The chemical problem on this CesT family type III secretion chaperone from Paraburkholderia was a mixed surface: a nanobody had to cover aliphatic side chains on the target's strands while also accommodating glutamines, charged groups and exposed loop backbone. All structures and binding effects here were computed, and none has been tested experimentally.

Target: MSTDAMERALAELGKLIGIPDLTFGGDGISHLKGDKQQQLAIKRDDRNYRLVVVGLVALALPEWLDRAVIEELLALGLSPLRDDGAGVGLDSSSGAIVLHQSFRLDQNDAEQLRDGLVQFIGLQTHWSERLSFATMDTLT

Starting nanobody: QVQLQESGGGLVQAGGSLRLSCAASGNLDSTVLLGWYRQAPGKEREFVAGITYGGIQYADSVKGRFTISRDNAKNTVYLQMNSLKPEDTAVYYCAALEIFDWRRYWGQGTQVTVSS

Folding the sequences together gives this model.
């Protein structure tokens, strides 16, 4: 039974992060939640031989942000070009703030993918908390 | 496919309260966000409130008056609206978002009208 390279890479990643049956859905996307319910997805990109990770940061850009925080977000937007790091963007149609990062499979083995994903979730969580009203209002 | 159904709108006098509900059904594995938006006549749709893993977000215009909450067992999000003002008059929509391609699912909307 043959398994394509993208499925094998995802399966090996799943073993390293404790999800032994991690696989792509029919749309080529695998949905994940981190230990603290971080919502993210991994999509296969066969044309470029990479995995693309996207993660929710915020539903909207908070109106109360000062300029320095906005400048930090803009600076983060260049990380993909400078060091293949995670970038941030605003989806204008939904207003959502999204973190994204690509992992080329000819440049990353399973342990590097695991380490990269862990770092991605850390950054995602950091910014989500910075852009939220964390604990000062009613909890659900 | 995700279906969203809002309820709880109506006509209320200024200073009054309403509670909106949004029930989600269908395949929710690929959707991440139940938040509230509103659209007044002649204006663009604007964000009102939402819940994420990082916390709760409110638009500045409703902070302190509106409270969002969620019942995960029922896949339902609530918006408690207190101290309503005529400028809160709008059609209120709940939304869910596909994480990867940012395709949005909207409910049909529920009208909130605040009279002076």
């Amino acid at each position: 039974m043959s398994t394509d390279a993208m499925e094998r890479a995802l399966a090996e990643l799943g073993k390293l992060i404790g999800i032994p049956d991690l696989t792509f859905g029919g749309d080529g996307i695998s949905h994940l939640k981190g230990d603290k319910q971080q919502q993210l997805a991994i999509k296969r990109d066969d044309r470029n031989y990479r995995l693309v990770v996207v993660g929710l940061v915020a539903l909207a850009l908070p109106e109360w942000l000062d300029r320095a925080v906005i400048e930090e977000l803009l600076a983060l937007g260049l990380s993909p070009l400078r060091d293949d790091g995670a970038g941030v963007g605003l989806d204008s149609s939904s207003g959502a703030i999204v973190l994204h990062q690509s992992f080329r499979l000819d440049q990353n083995d399973a342990e590097q993918l695991r380490d990269g994903l862990v770092q991605f979730i850390g950054l995602q969580t950091h910014w989500s908390e910075r852009l939220s009203f964390a604990t000062m209002d009613t909890l659900t | 496919q995700v279906q969203l159904q809002e309820s709880g709108g109506g006509l209320v006098q200024a200073g009054g309260s309403l509670r909106l509900s949004c029930a989600a059904s269908g395949n929710l594995d690929s959707t991440v966000l139940l938040g509230w938006y509103r659209q007044a006549p002649g204006k663009e749709r604007e964000f009102v409130a939402g819940i994420t893993y990082g916390g709760i977000q409110y638009a500045d215009s409703v902070k302190g008056r509106f409270t969002i909450s969620r019942d995960n067992a029922k896949n339902t999000v609530y918006l408690q609206m207190n101290s309503l003002k005529p400028e809160d008059t709008a059609v209120y929509y709940c939304a869910a978002l596909e994480i990867f391609d940012w395709r949005r699912y909207w409910g049909q909307g529920t009208q909130v009208t605040v009279s002076s």

Numbering runs sequentially along each chain, not by an antibody scheme. Every edit was made in the nanobody and judged against the template, the best design up to that point.

In the Y53→R variant, predicted recognition of the target was poorer. The CDR2 tyrosine had lain against target Q37, Q38, L56, Q124 and S128, hydrogen bonding to Q124 and the L56 backbone. The arginine design could not be placed reliably, but a long cation may suit this uncharged patch badly.

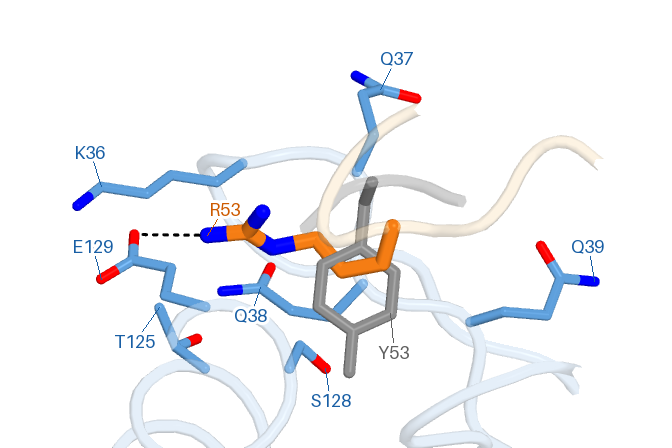
Y53→R near target Q37, Q38, Q39 and S128, with the old side chain gray, the new one orange and target residues blue. Here and below, any dashes link polar atoms that lie close in one sampled model; a bond that most other predictions lack is treated as absent in the text.

The G55→N + F100→M variant's computed affinity seemed lower than the template's. G55 in CDR2 had grazed target S132, while F100 in CDR3 covered I29, A41, K43, V52 and V54. With no trustworthy model of the complex, either lost glycine flexibility or the missing ring could have been responsible.

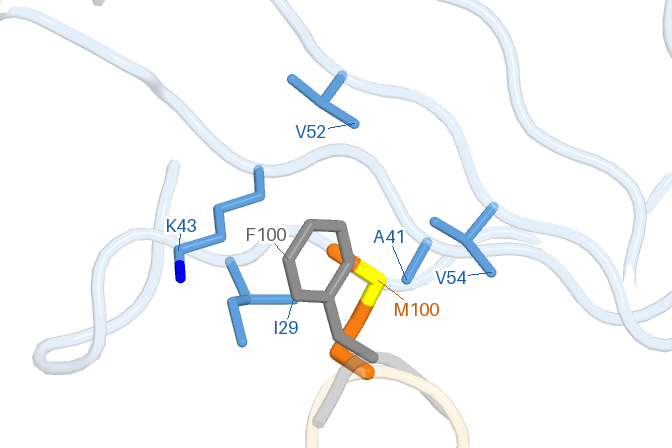
F100→M beside target I29, A41, K43, V52 and V54.

With Y53→N, the modelled grip on the target loosened, and the binding geometry was uncertain. A short, polar amide was probably a poor partner for target L56, which the tyrosine had packed against.

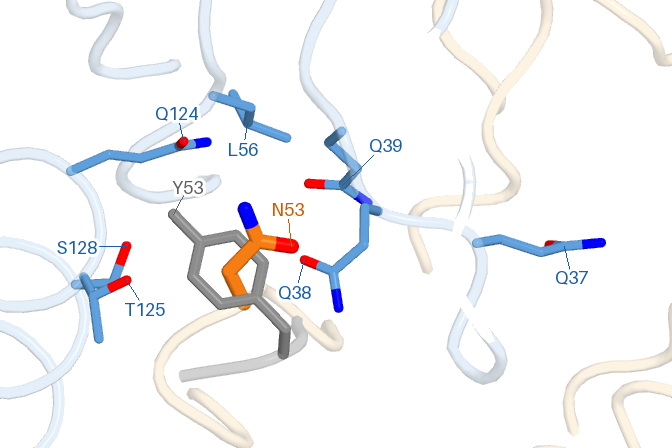
Y53→N among target Q37, Q38, L56 and Q124.

For predicted binding, F100→M + R104→F was harmful. Besides removing the F100 ring, it replaced a CDR3 arginine that touched target S94 and hydrogen bonded to the S93 backbone. No dependable pose emerged. Two weaker designs now shared methionine at 100, casting suspicion on it without isolating it.

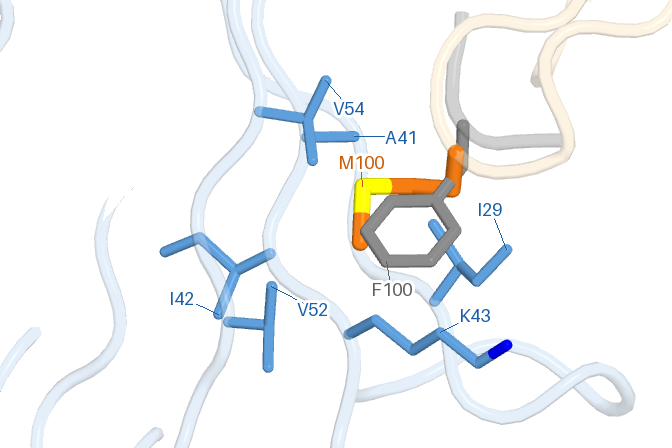
F100→M facing target I29, A41, V52 and V54.

According to the prediction, S30→T + Y53→W made the binder much worse at holding the target. S30 in CDR1 had rested on target H31. The new contacts could not be established; a bulky indole crowding the tyrosine's site was plausible, though the threonine could not be cleared.

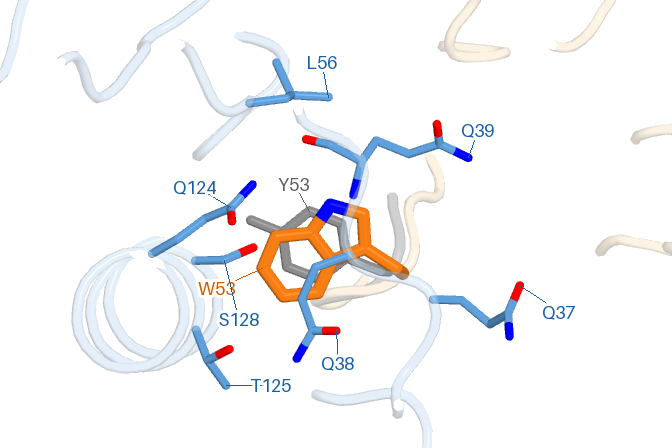
Y53→W near target Q37, Q38, L56, Q124 and S128.

Set against the template, W102→L + R104→L was predicted to bind more strongly. In CDR3, L102 kept the tryptophan's contacts with target D91 and V98, and L104 stayed on S94 without the arginine's hydrogen bond. Nanobody L34 gained target L59, while Y58 lost target F133. Compact aliphatic groups may have let the loop settle better, although neither edit could be credited alone. Both entered the template.

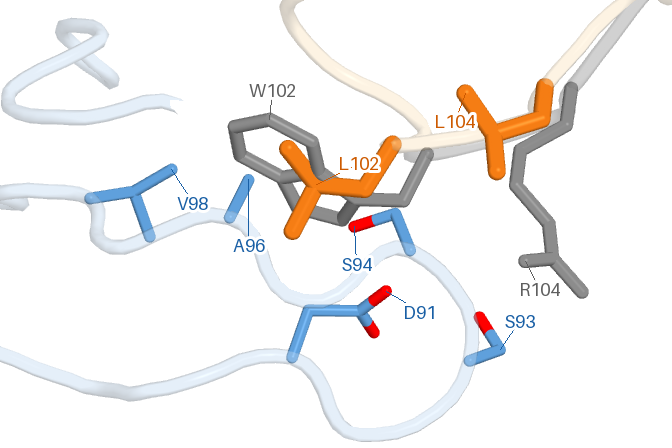
W102→L + R104→L beside target D91, S93, S94 and V98.

In the T52→I variant, modelled recognition was better. The CDR2 threonine had touched target L59, and isoleucine reached L56 as well. Nanobody L97 also met L56, and Y58 regained F133. Exchanging a hydroxyl for hydrocarbon beside these leucines probably extended the hydrophobic seal. I52 was carried forward.

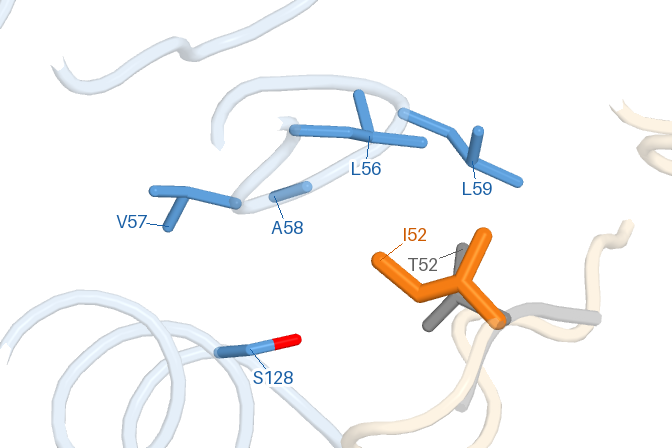
T52→I next to target L56, V57, A58 and L59.

The Y53→F variant's predicted affinity appeared far lower than the template's, and its position on the target was unresolved. The edit removed only the hydroxyl, from a residue that had hydrogen bonded to target Q124 and the backbones of L56 and Q124. A ring this large may need that polar tip to sit among such groups.

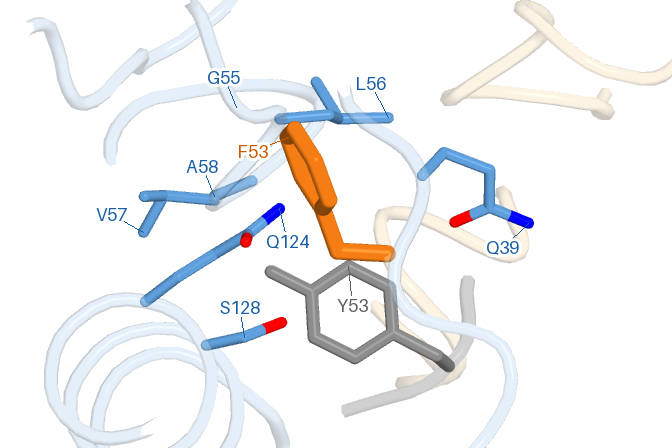
Y53→F, with the variant laid onto the earlier design's pose, near target L56, Q124 and S128.

The computed grip of the D29→N + G50→A variant loosened sharply. Both positions had been at the margin of contact. Now N29 in CDR1 made a backbone hydrogen bond to target H31, and A50 in CDR2 pressed on L59. However, nanobody I52 lost L59, framework F47 lost A60, and framework D60 lost its hydrogen bond to E63. The added methyl may have wedged that loop away, but it was not tested alone.

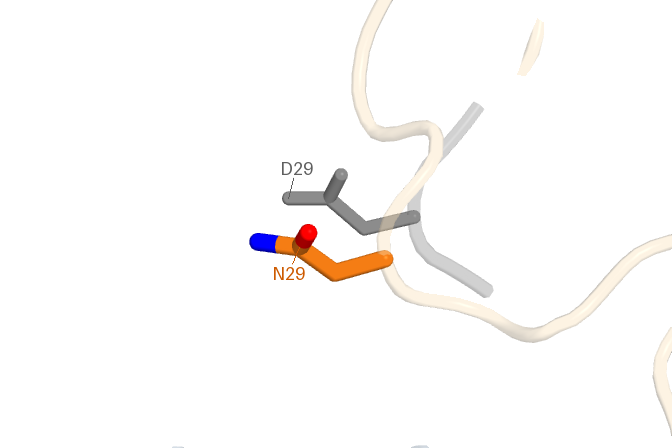
D29→N, with no target residue close enough to be drawn.

For binding to the target, S30→I was predicted to be beneficial. Isoleucine lay on target H31 just as serine had, so the contacts did not explain the gain, though more hydrocarbon against the imidazole could have helped. I30 joined the template.

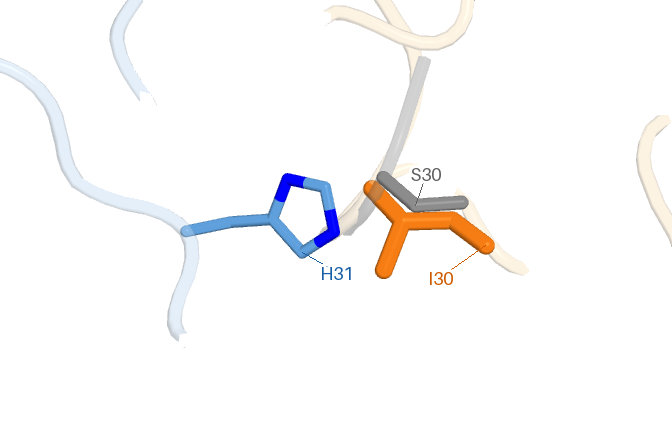
S30→I beside target H31.

By the prediction, G54→E left the binder worse at holding the target. The CDR2 glycine's backbone had hydrogen bonded to target S132. Glutamate instead touched K36 and formed a backbone bond with M136, but approached the like-charged D137. Despite new contacts nearby, nanobody G55 lost its bond to S132, and Y53 lost S128 and the Q124 backbone. Repulsion and a displaced turn probably outweighed the gains.

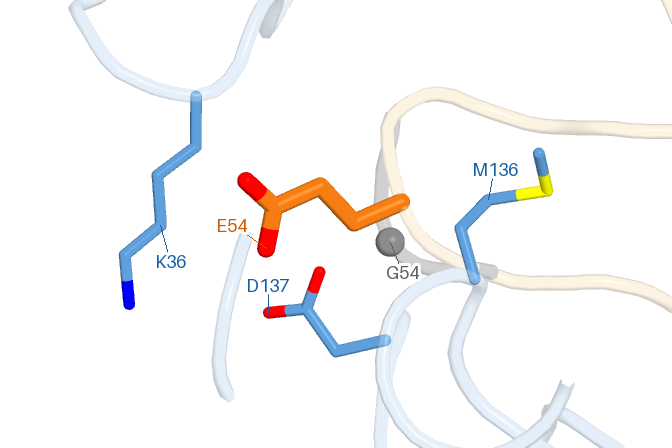
G54→E, with the old binder laid onto the new pose, near target K36, M136 and D137.

Compared with the template, Q57→E was far weaker in the model. The CDR2 glutamine had hydrogen bonded to the backbones of target L59 and A60, whereas glutamate only brushed A60. Nanobody F47, Y53 and G55 also lost interactions. A carboxylate cannot donate to backbone carbonyls as an amide can, which likely unseated this region.

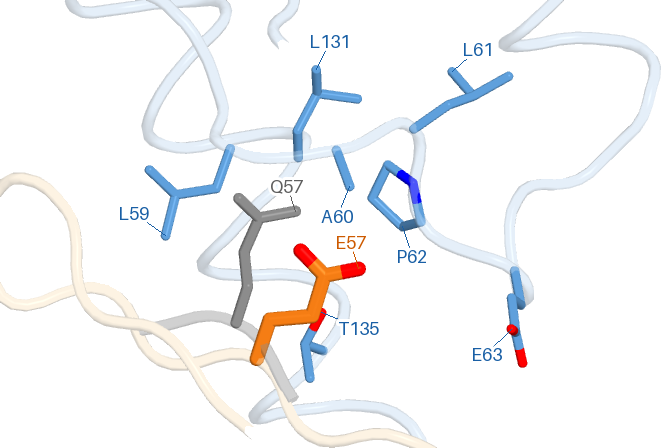
Q57→E beside target L59, A60, P62 and E63.

In the L97→Y + L102→D variant, predicted recognition was much poorer, with no credible arrangement of the complex. These CDR3 leucines had covered target L56 and target D91 and V98, respectively. An aspartate beside D91 would invite repulsion, and tyrosine might crowd L56, but their effects could not be separated.

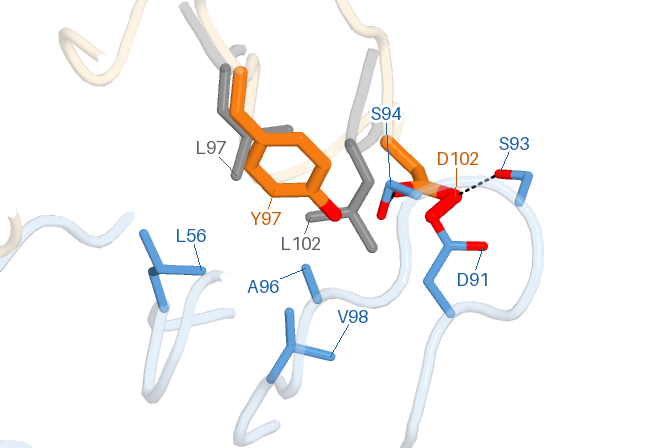
L97→Y + L102→D near target L56, D91, S94 and V98.

The V32→D + I99→V variant's computed affinity seemed about equal to the template's. In CDR1, D32 kept valine's contact with target Q39, adding a hydrogen bond to it and a salt bridge to target K33. In CDR3, V99 retained Q39, L40 and L56 and added V54. The cost of desolvating the aspartate may have cancelled its new bonds. Neither edit was kept.

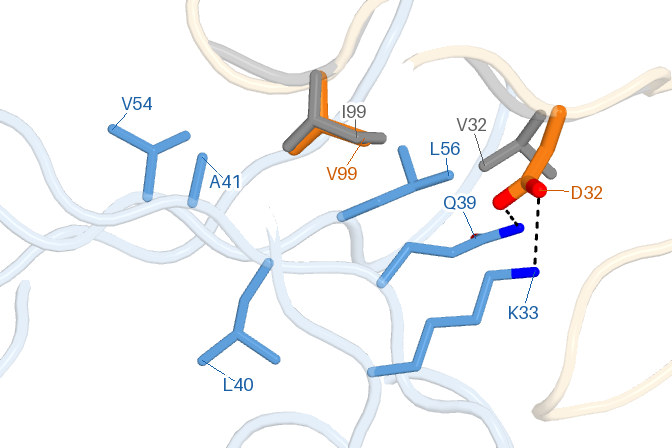
V32→D + I99→V among target K33, Q39, L40, V54 and L56.

With V32→Y, the predicted grip slackened. Tyrosine still packed on target Q39 and added a hydrogen bond to the L40 backbone, but nanobody I99 lost both those residues and G55 lost its bond to S132. The ring apparently won its place at I99's expense.

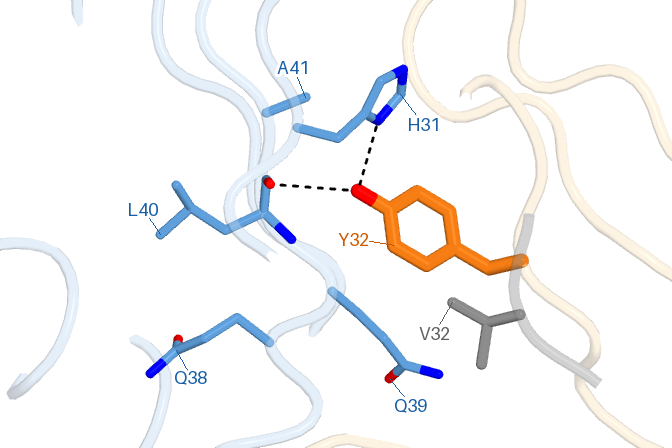
V32→Y next to target H31, Q39, L40 and A41.

For modelled binding, V32→H + Q57→W was severely harmful. Rings replaced both the valine on target Q39 and the amide that bonded to the L59 and A60 backbones. The pose was too uncertain to interpret, although losing that amide again was a plausible cause.

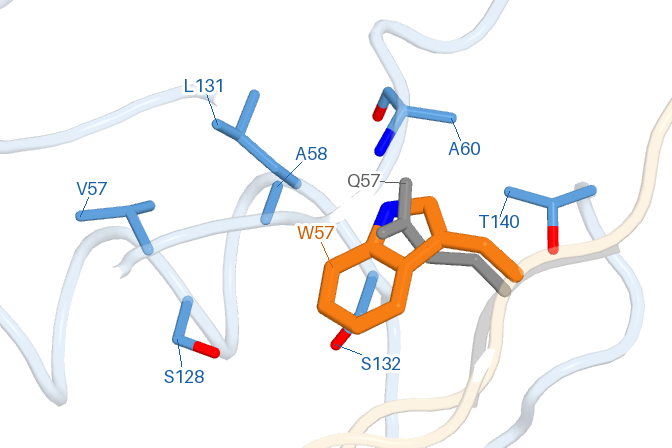
Q57→W near target A58, A60, L131 and S132.

The prediction had L97→F making the binder worse at holding the target. Phenylalanine kept leucine's contact with target L56 and reached S94 and A96, while nanobody I99 gained V54. Yet I52 lost L56, suggesting that the ring disturbed the aliphatic cluster around it.

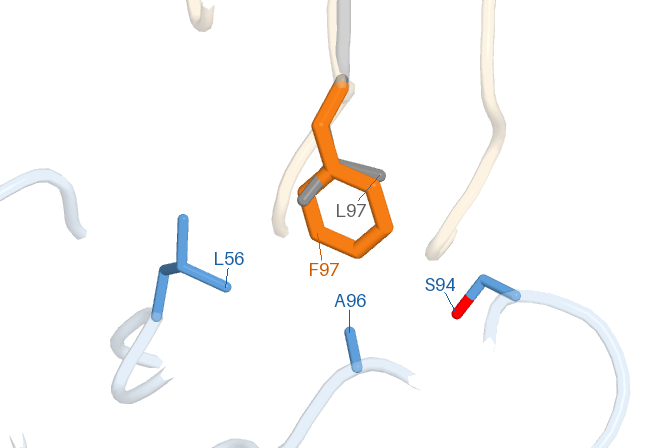
L97→F beside target L56, S94 and A96.

Against the template, Y53→V + I99→L was about equivalent in predicted binding. V53 gave up the tyrosine's hydrogen bonds and most of its packing, but touched target Q124 and bonded through its backbone to Q39. L99 added A41 to isoleucine's contacts. Nanobody I51 also bonded to Q39, and L34 reached L56 as I52 left it. This rearrangement may have compensated, so tyrosine was not indispensable, at least alongside L99. The template stayed unchanged.

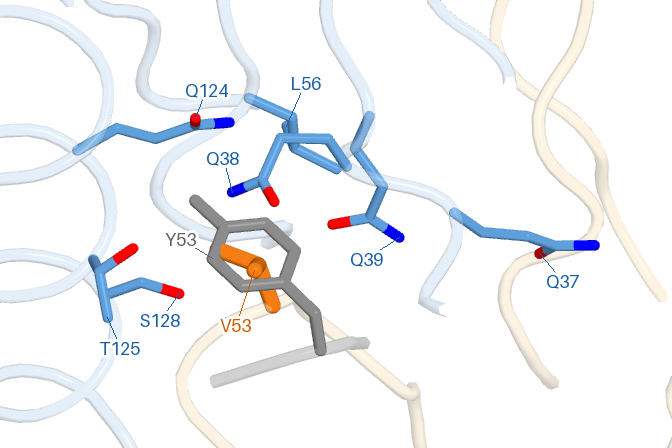
Y53→V among target Q37, Q38, Q39, L56 and Q124.

The best design carried S30→I + T52→I + W102→L + R104→L. It was predicted to bind far better than the starting nanobody, with moderate confidence in the modelled interface.

Final nanobody: QVQLQESGGGLVQAGGSLRLSCAASGNLDITVLLGWYRQAPGKEREFVAGIIYGGIQYADSVKGRFTISRDNAKNTVYLQMNSLKPEDTAVYYCAALEIFDLRLYWGQGTQVTVSS

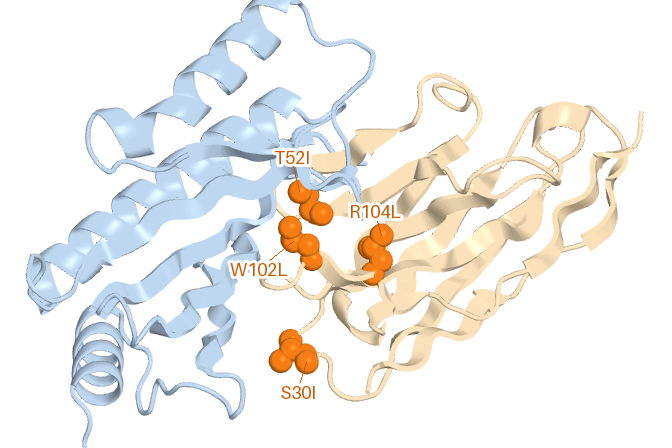
The whole final complex, with the target pale blue, the nanobody pale orange and side chains that differ from the start as orange spheres.

For this target, the predictions favored aliphatic side chains: nanobody I52 and L97 around target L56, I30 on H31, and the L102 and L104 pair by V98 and S94. Position 99 accepted valine or leucine in paired edits, and F100 seemed worth keeping over the hydrophobic strands. The polar side of the interface favored an amide at 57 for the L59 and A60 backbones, and glycine at 54 by S132. At 53 it favored a hydroxyl-bearing ring, with valine alongside L99 the only comparable alternative.

The predictions argued against aromatic rings at 32 or 97, glutamate at 54 or 57, and arginine, asparagine or phenylalanine at 53. Less certainly, since these came in pairs, they disfavored alanine at 50, tryptophan at 53 or 57, methionine at 100 and aspartate at 102. New contacts tended not to pay when they displaced those of their neighbours.